Tuning a nanobody against bacterial ammonia monooxygenase

The target was a bacterial ammonia monooxygenase, possibly just one domain of it.

Target sequence: MQENNESPSVIEDGAWLSFACPHCHVWVTVHRPEVNCGIFRHGVFRETGQPVPPHASQPDCEQWHATDQIWGCGKPFRLSRGAGGVDDGFRVDICDYI

Starting nanobody: QVQLVESGGGLVQAGGSLRLSCAASGFPFSLNKMYWYRQAPGKEREWVAAINDDGSDTEYADSVKGRFTISRDNAKNTVYLQMNSLKPEDTAVYYCYVILSSGYWGQGTQVTVSA

Predicted complex (target, then binder):
């Protein structure tokens, strides 16, 4: 029986979606209506508290993570509705730097 | 709807103590890591402490290690910062903070430490 990493379940609590980051497994919570395409970088700048821009470049994200400038792993993920539509809730997937 | 309301600031002499509180609402508090930041006059806002969702893991800036303790009470949706052995350089506005898809800040509470 496999006990390895699976896609994390997305918990809906009102307008909030909570899940483990698919890269590093740290817990993430986002507000559903604030996301148009659901693209994220997992990170918030430690010095300012500002989020990493959702389309920040891979070299920038890697540098910020490597130099301890951000909380989070800096890697990209995407939230979307499940294959069965609204009734299936949300899923989180690893995506490219776009 | 996200609200973070800090309290407990004030004027204290060096060597003294204060306990800050942050009452939180409008998001799943018990599922989320909480942070304290501060901003001294003429300086940029800086991180002070962090605590994970159940309080089992805490982190501190080097400048406050051993003097400050972050804690939380998930039944009261409140995070605390116990500040001991206060120094004049701890004078700042202290902010409660949560990282969701973006960052949310409280209004802040002023702490002034006199020599």
């Amino acid at each position: 029986m496999q006990e390895n990493n699976e896609s994390p379940s997305v918990i809906e609590d009102g307008a909030w979606l909570s899940f483990a980051c698919p890269h590093c497994h740290v817990w993430v919570t986002v507000h559903r209506p604030e996301v148009n395409c659901g693209i994220f970088r997992h990170g918030v700048f430690r010095e300012t508290g500002q989020p990493v821009p959702p389309h920040a470049s891979q070299p920038d994200c890697e540098q910020w993570h490597a130099t301890d400038q951000i909380w989070g792993c800096g890697k990209p993920f995407r939230l979307s509705r499940g294959a069965g539509g609204v009734d299936d809730g949300f899923r989180v997937d690893i995506c490219d730097y776009i | 709807q996200v609200q973070l309301v800090e309290s407990g600031g004030g004027l204290v002499q060096a060597g003294g103590s204060l306990r800050l509180s942050c009452a939180a609402s409008g998001f799943p508090f018990s599922l989320n890591k909480m942070y304290w930041y501060r901003q001294a006059p003429g300086k940029e806002r800086e991180w002070v402490a962090a605590i994970n969702d159940d309080g089992s893991d805490t982190e501190y800036a080097d400048s406050v290690k051993g003097r400050f303790t972050i804690s939380r009470d998930n039944a009261k949706n409140t995070v605390y910062l116990q500040m001991n052995s206060l120094k004049p350089e701890d004078t700042a506005v202290y902010y409660c903070y949560v990282i969701l898809s973006s960052g949310y800040w409280g209004q802040g509470t002023q702490v002034t430490v006199s020599a």

The site spanned strands bearing the target's Asp13, Trp16, Trp27, Thr29 and His31, and loops bearing Val44, Gly49, Pro51 and Trp71. The nanobody met it mainly through the loops CDR1 and CDR3. All structures and binding effects here were computed, not measured, and may be mistaken.

Numbering is sequential along each chain, not an antibody scheme. Swaps were always in the nanobody, and the residues they touched belong to the target. Each trial began from the baseline, the best design so far.

Trial 1. Valine went in place of Leu31, asparagine in place of Asp53 and glycine in place of Ser101. Leu31 had made a backbone hydrogen bond to Trp27, while Asp53 had no steady partner. Ser101 had paired backbone to backbone with Thr29, rested on Val30 and hydrogen-bonded to Glu34. Per the model, these swaps probably boosted affinity, and they entered the baseline. Gly101 kept only the Thr29 pairing, Val31 and Asn53 grazed Trp27, and the nanobody's Tyr37 gained a hydrogen bond to Trp71. Glycine's flexibility may have let CDR3 settle better, though no swap could be credited alone.

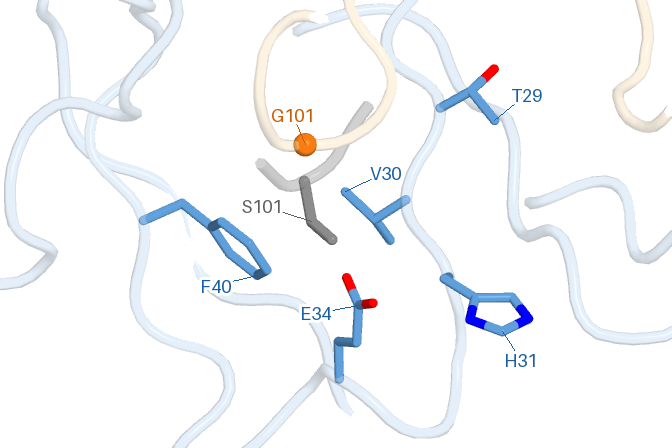
Glycine in place of Ser101 near Thr29, Val30 and Glu34, with the old side chain gray, the new residue orange and the target blue. The close-ups each come from a single predicted structure, whose polar contacts are dashed; only those that persist from model to model count as bonds in the text.

Trial 2. Aspartate went in place of Gly26, serine in place of Leu100 and serine in place of Gly101. Gly26's backbone had bonded to Trp16, Leu100 had lain against Trp16 and Thr29, and Gly101 had paired with Thr29. The predicted verdict was a far worse binder, and the baseline stood. The model could not place the variant reliably. Serine at 100 may have been too small and polar to cover the tryptophan ring.

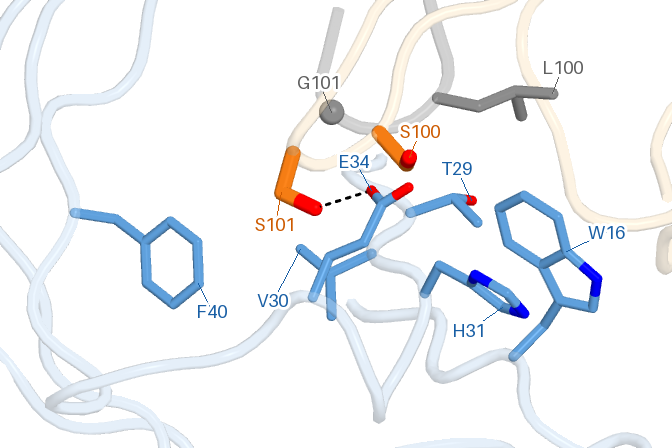
Serines in place of Leu100 and Gly101, with the target's Trp16, Thr29 and Val30.

Trial 3. Leucine went in place of Phe27, serine in place of Tyr35 and threonine in place of Gly101. Phe27 had leaned on Trp16, Tyr35 on Trp71, and Gly101 had bonded to Thr29's backbone. The swaps made predicted binding much weaker and were dropped. No dependable pose emerged. Removing aromatic partners from both tryptophans plausibly hurt, as could a branched side chain at 101.

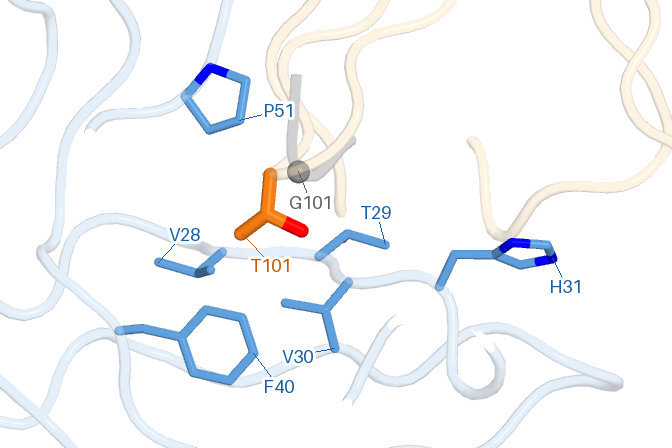
Threonine in place of Gly101, near the target's Thr29, Val30 and His31.

Trial 4. Isoleucine went in place of Pro28, which had sat against Trp16 and Thr29, and aspartate in place of Ser102, which had touched Pro51. According to the model, the pair probably raised affinity, and both joined the baseline. Ile28 lay against Asp13 and bonded to it through its backbone, while Asp102 hydrogen-bonded to His31. Val31 settled onto Ser18 and Asn53 onto Trp27, and Trp16 traded its backbone bond from Gly26 for one from Leu100. Unlike proline, isoleucine has a backbone NH to donate, and aspartate is a good acceptor for histidine, so either swap could have helped.

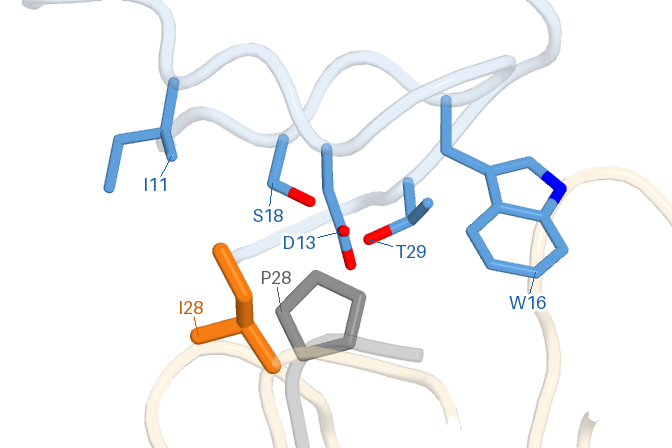
Isoleucine in place of Pro28, with the target's Asp13, Trp16 and Thr29.

Trial 5. Leucine returned in place of Val31, which had nestled against Ser18 and Trp27, and serine in place of Gly101, Thr29's backbone partner. The computed result was a much poorer binder, so neither was kept. Its position on the target was uncertain. Both residues had been in the starting design, so they perhaps conflicted with the adjusted fit rather than with the site itself.

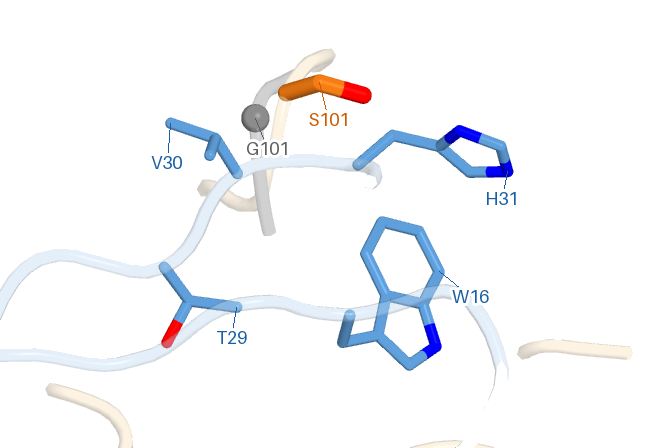
Serine in place of Gly101, beside the target's Trp16, Thr29 and His31.

Trial 6. Asparagine went in place of Ile28, tyrosine in place of Asp102 and proline in place of Tyr104. The old residues had engaged Asp13, His31 and Trp16, respectively. The swaps made modelled binding far weaker, leaving the baseline unchanged. No trustworthy complex formed. Tyrosine gave up the carboxylate facing His31, and proline removed an aromatic ring and may have distorted CDR3.

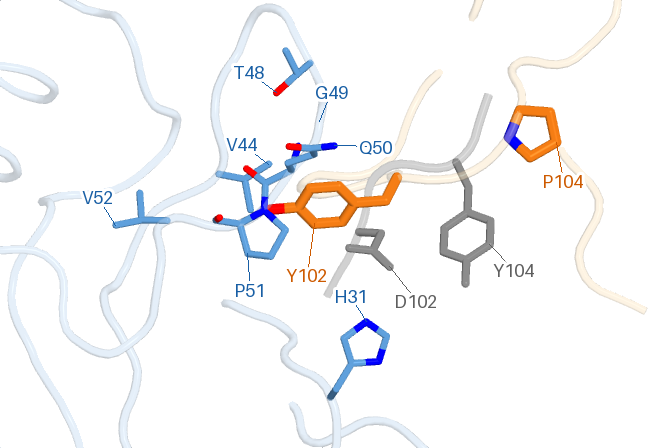
Tyrosine in place of Asp102 and proline in place of Tyr104, overlaid on the baseline pose near His31, Gly49 and Pro51.

Trial 7. Tyrosine went in place of Phe27, leucine in place of Tyr97 and isoleucine in place of Gly101. Phe27 had rested on Trp16, Tyr97 had only brushed Val44 and Gly49, and Gly101 had paired with Thr29. Per the model, this set probably lowered affinity sharply, and it was discarded. The pose was unresolved. Isoleucine would restrict the backbone far more than glycine, a possible cause, though the other swaps could have contributed.

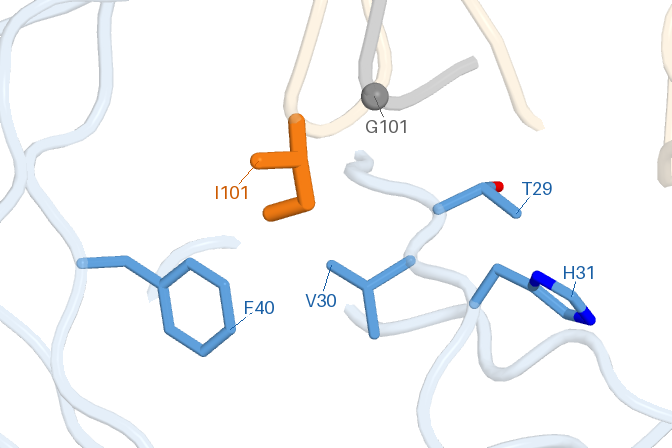
Isoleucine in place of Gly101, with the target's Thr29, Val30 and Phe40.

Trial 8. Leucine went in place of Asn32, histidine in place of Gly101 and leucine in place of Asp102. Asn32 and Gly101 had hydrogen-bonded to Thr29, and Asp102 to His31. The prediction was a far worse binder, and the baseline held. The model found no convincing placement. Leucine side chains cannot form hydrogen bonds, so polar anchors along this strand were likely lost.

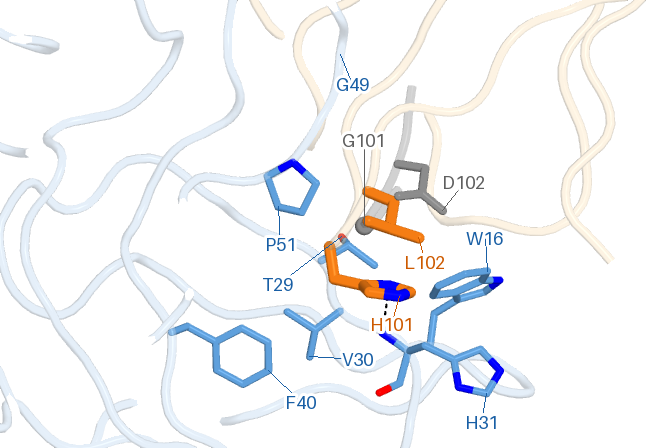
Histidine in place of Gly101 and leucine in place of Asp102, near Thr29 and His31.

Trial 9. Serine went in place of Asn52, which had no regular contact, and phenylalanine in place of Ile99, which had fitted against Val44 and Trp71. The pair made predicted binding much weaker and was set aside. Ser52 still had no steady partner. Phe99 kept Val44 but touched Pro51 instead of Trp71, and the nanobody's Gly103 lost its backbone bond with Gly49. The larger ring probably nudged CDR3 out of position.

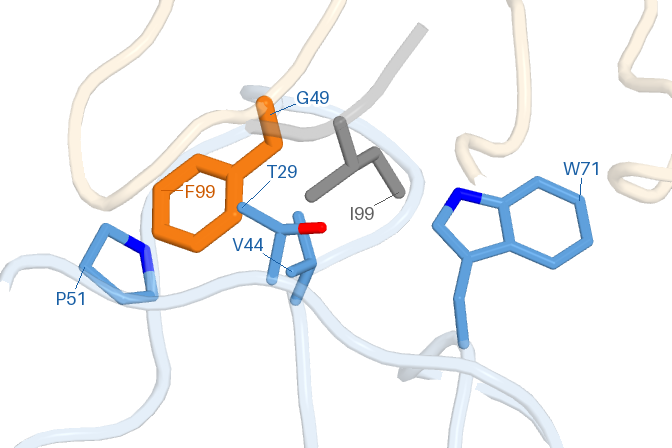
Phenylalanine in place of Ile99, among the target's Val44, Pro51 and Trp71.

Trial 10. Phenylalanine went in place of both Tyr97, which had skimmed Val44 and Gly49, and Gly101, which had paired with Thr29. By the model's estimate, affinity probably fell steeply, and the baseline remained. Phe97 lay on Gly49, and Phe101 kept the Thr29 pairing while reaching Val30 and Phe40. However, Ile28 lost its bond to Asp13, Val31 slipped from Ser18 and Asn53 from Trp27. Making room for the ring at 101 may have shifted the nanobody, costing more than the local packing gained.

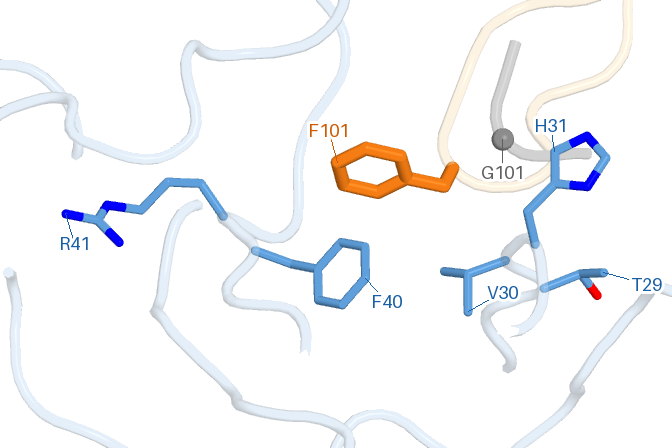
Phenylalanine in place of Gly101, with the target's Thr29, Val30 and Phe40.

Trial 11. Leucine went in place of Ile28, serine in place of Leu100 and arginine in place of Gly101. Ile28 had held Asp13, Leu100 had bonded to Trp16 and covered it and Thr29, and Gly101 had paired with Thr29. The variant was computed to be a much worse binder and was dropped. It had no reliable pose. Lost hydrophobic cover at 100 and added bulk at 101 were both plausible causes.

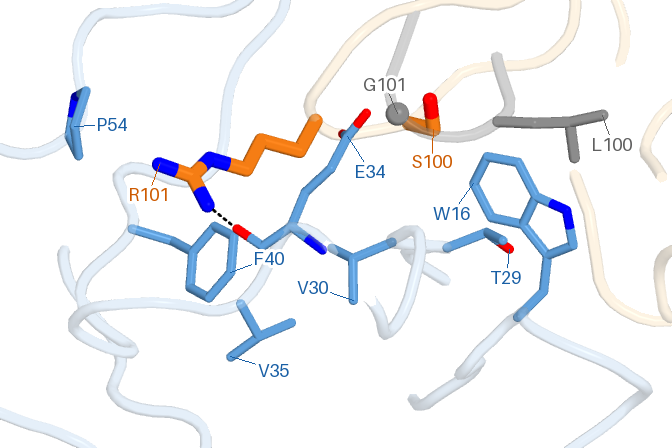
Serine in place of Leu100 and arginine in place of Gly101, near Trp16, Thr29 and Glu34.

Trial 12. Aspartate returned in place of Asn53, which had lain against Trp27, and serine in place of Gly101, which had bonded to Thr29. These swaps made expected binding far weaker, and the baseline stayed. The model could not settle on a complex. A charge beside Trp27 may have been unwelcome, but serine at 101 was shared with trials 2 and 5, making it the stronger suspect.

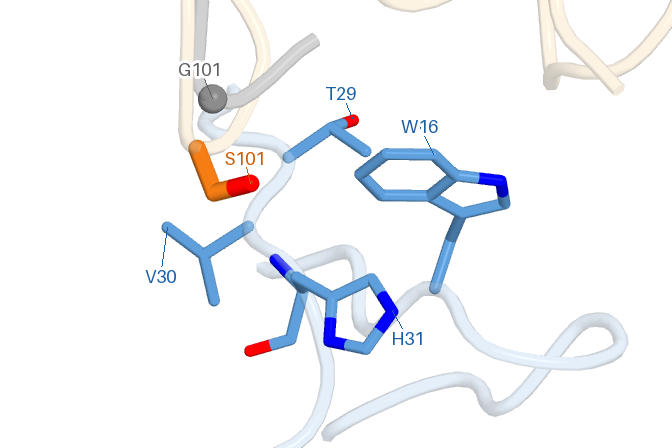
Serine in place of Gly101, with the target's Thr29, Val30 and His31.

Trial 13. Tyrosine went in place of Asn32, isoleucine in place of Tyr35 and histidine in place of Gly101. Asn32 and Gly101 had bonded to Thr29, and Tyr35 had leaned on Trp71. Per the model, the swaps probably cut affinity heavily, and none was retained. The placement was doubtful. New rings may have crowded Thr29 while Trp71 lost an aromatic neighbor.

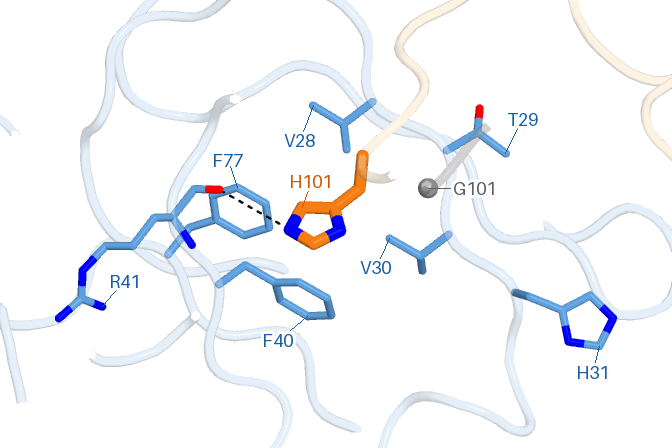
Histidine in place of Gly101, near the target's Thr29, His31 and Phe40.

Trial 14. Isoleucine went in place of Phe27, which had rested on Trp16, and aspartate in place of Ala50, which had no steady contact. The forecast was a far poorer binder, so the baseline was kept. No credible pose resulted. Isoleucine lacks a flat face to offer Trp16, and a charge at 50 could have disturbed the nanobody itself.

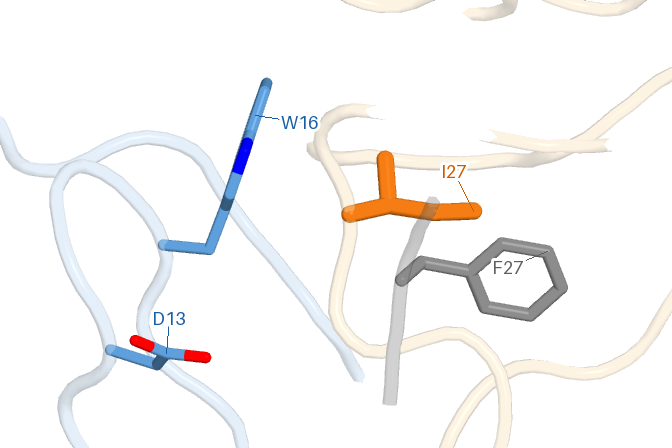
Isoleucine in place of Phe27, beside the target's Asp13 and Trp16.

Trial 15. Threonine went in place of Ile28, which had touched and bonded to Asp13, and methionine in place of Leu100, which had engaged Trp16 and Thr29. The pair made computed binding much weaker and was not adopted. Thr28 kept the backbone bond to Asp13 and added a side-chain one, while Met100 reproduced leucine's contacts. Thr28 no longer packed against Asp13, and the nanobody's Gly103 lost its bond with Gly49, but these changes hardly explained so large a drop.

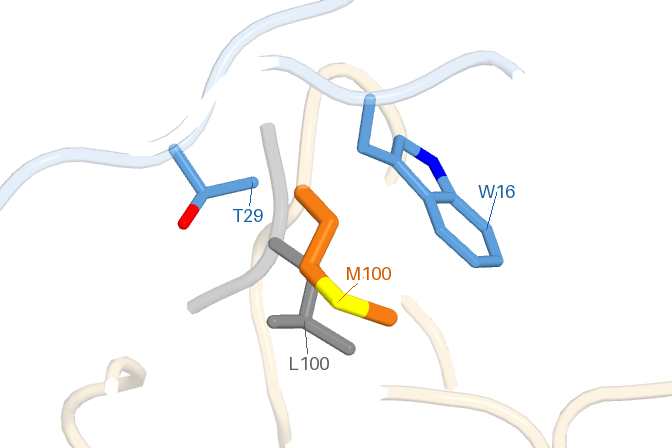
Methionine in place of Leu100, with the target's Trp16 and Thr29.

Trial 16. Phenylalanine went in place of Glu59, methionine in place of Gly101 and glutamate in place of Asp102. Glu59 had grazed Trp71, Gly101 had paired with Thr29, and Asp102 had bonded to His31. In the model, affinity probably dropped greatly, and the baseline stood. The pose was indeterminate. Glutamate kept the charge but may have overreached His31, and methionine again put bulk at 101.

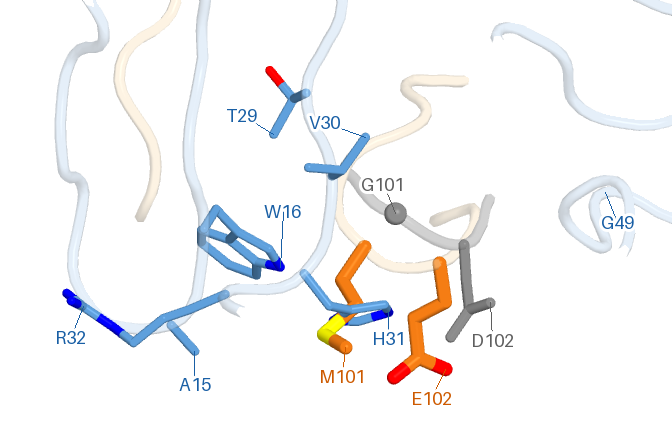
Methionine in place of Gly101 and glutamate in place of Asp102, overlaid on the baseline pose near Thr29 and His31.

Trial 17. Tyrosine went in place of Asn52, glycine in place of Leu100 and arginine in place of Gly101. Asn52 had lacked a steady partner, Leu100 had covered Trp16 and Thr29, and Gly101 had paired with Thr29. The predicted result was a far worse binder, and the swaps were discarded. The variant could not be positioned with confidence. Stripping the side chain from 100 while adding one at 101 likely undermined the middle of the interface.

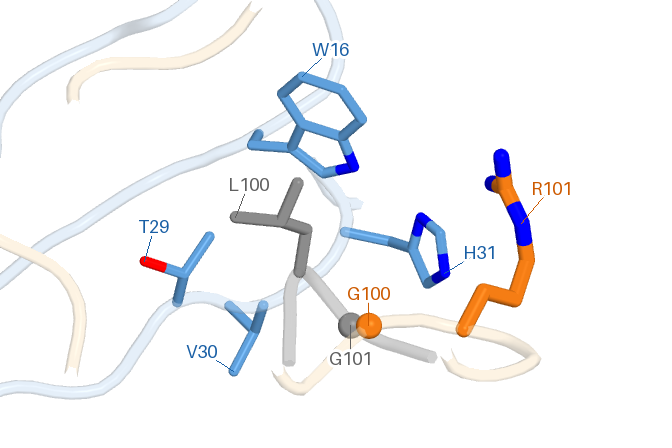
Glycine in place of Leu100 and arginine in place of Gly101, overlaid on the baseline pose near Trp16 and Thr29.

The best design came from trial 4 and carried Ile28, Val31, Asn53, Gly101 and Asp102. It was predicted to bind far better than the start, with a confidently modelled interface.

Final nanobody: QVQLVESGGGLVQAGGSLRLSCAASGFIFSVNKMYWYRQAPGKEREWVAAINNDGSDTEYADSVKGRFTISRDNAKNTVYLQMNSLKPEDTAVYYCYVILGDGYWGQGTQVTVSA

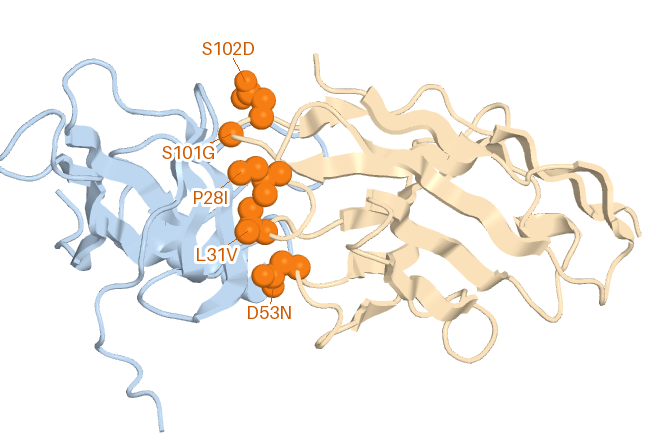
The final complex, with the target pale blue, the nanobody pale orange and side chains changed from the start as orange spheres.

The predictions favored hydrophobic cover for the target's tryptophans. The nanobody's Val2, Phe27, Leu100 and Tyr104 lay against Trp16, while Tyr35, Trp47 and Ile99 met Trp71, and the modest side chains of Val31 and Asn53 met Trp27. Hydrogen bonds completed the fit: the backbones of nanobody residues 28, 100, 101 and 103 reached Asp13, Trp16, Thr29 and Gly49, respectively. A short amide at 32 suited Thr29, a short acid at 102 suited His31, and Tyr37 bonded to Arg46 and Trp71.

Above all, the predictions favored glycine at 101, since every variant that replaced it fared far worse, although always alongside other swaps. With the same caveat, they argued against shrinking Leu100, putting a ring at 99, or replacing Phe27, Ile28, Asn32, Tyr35 or Asp102. Extra local contacts were no sign of progress when backbone bonds elsewhere were lost.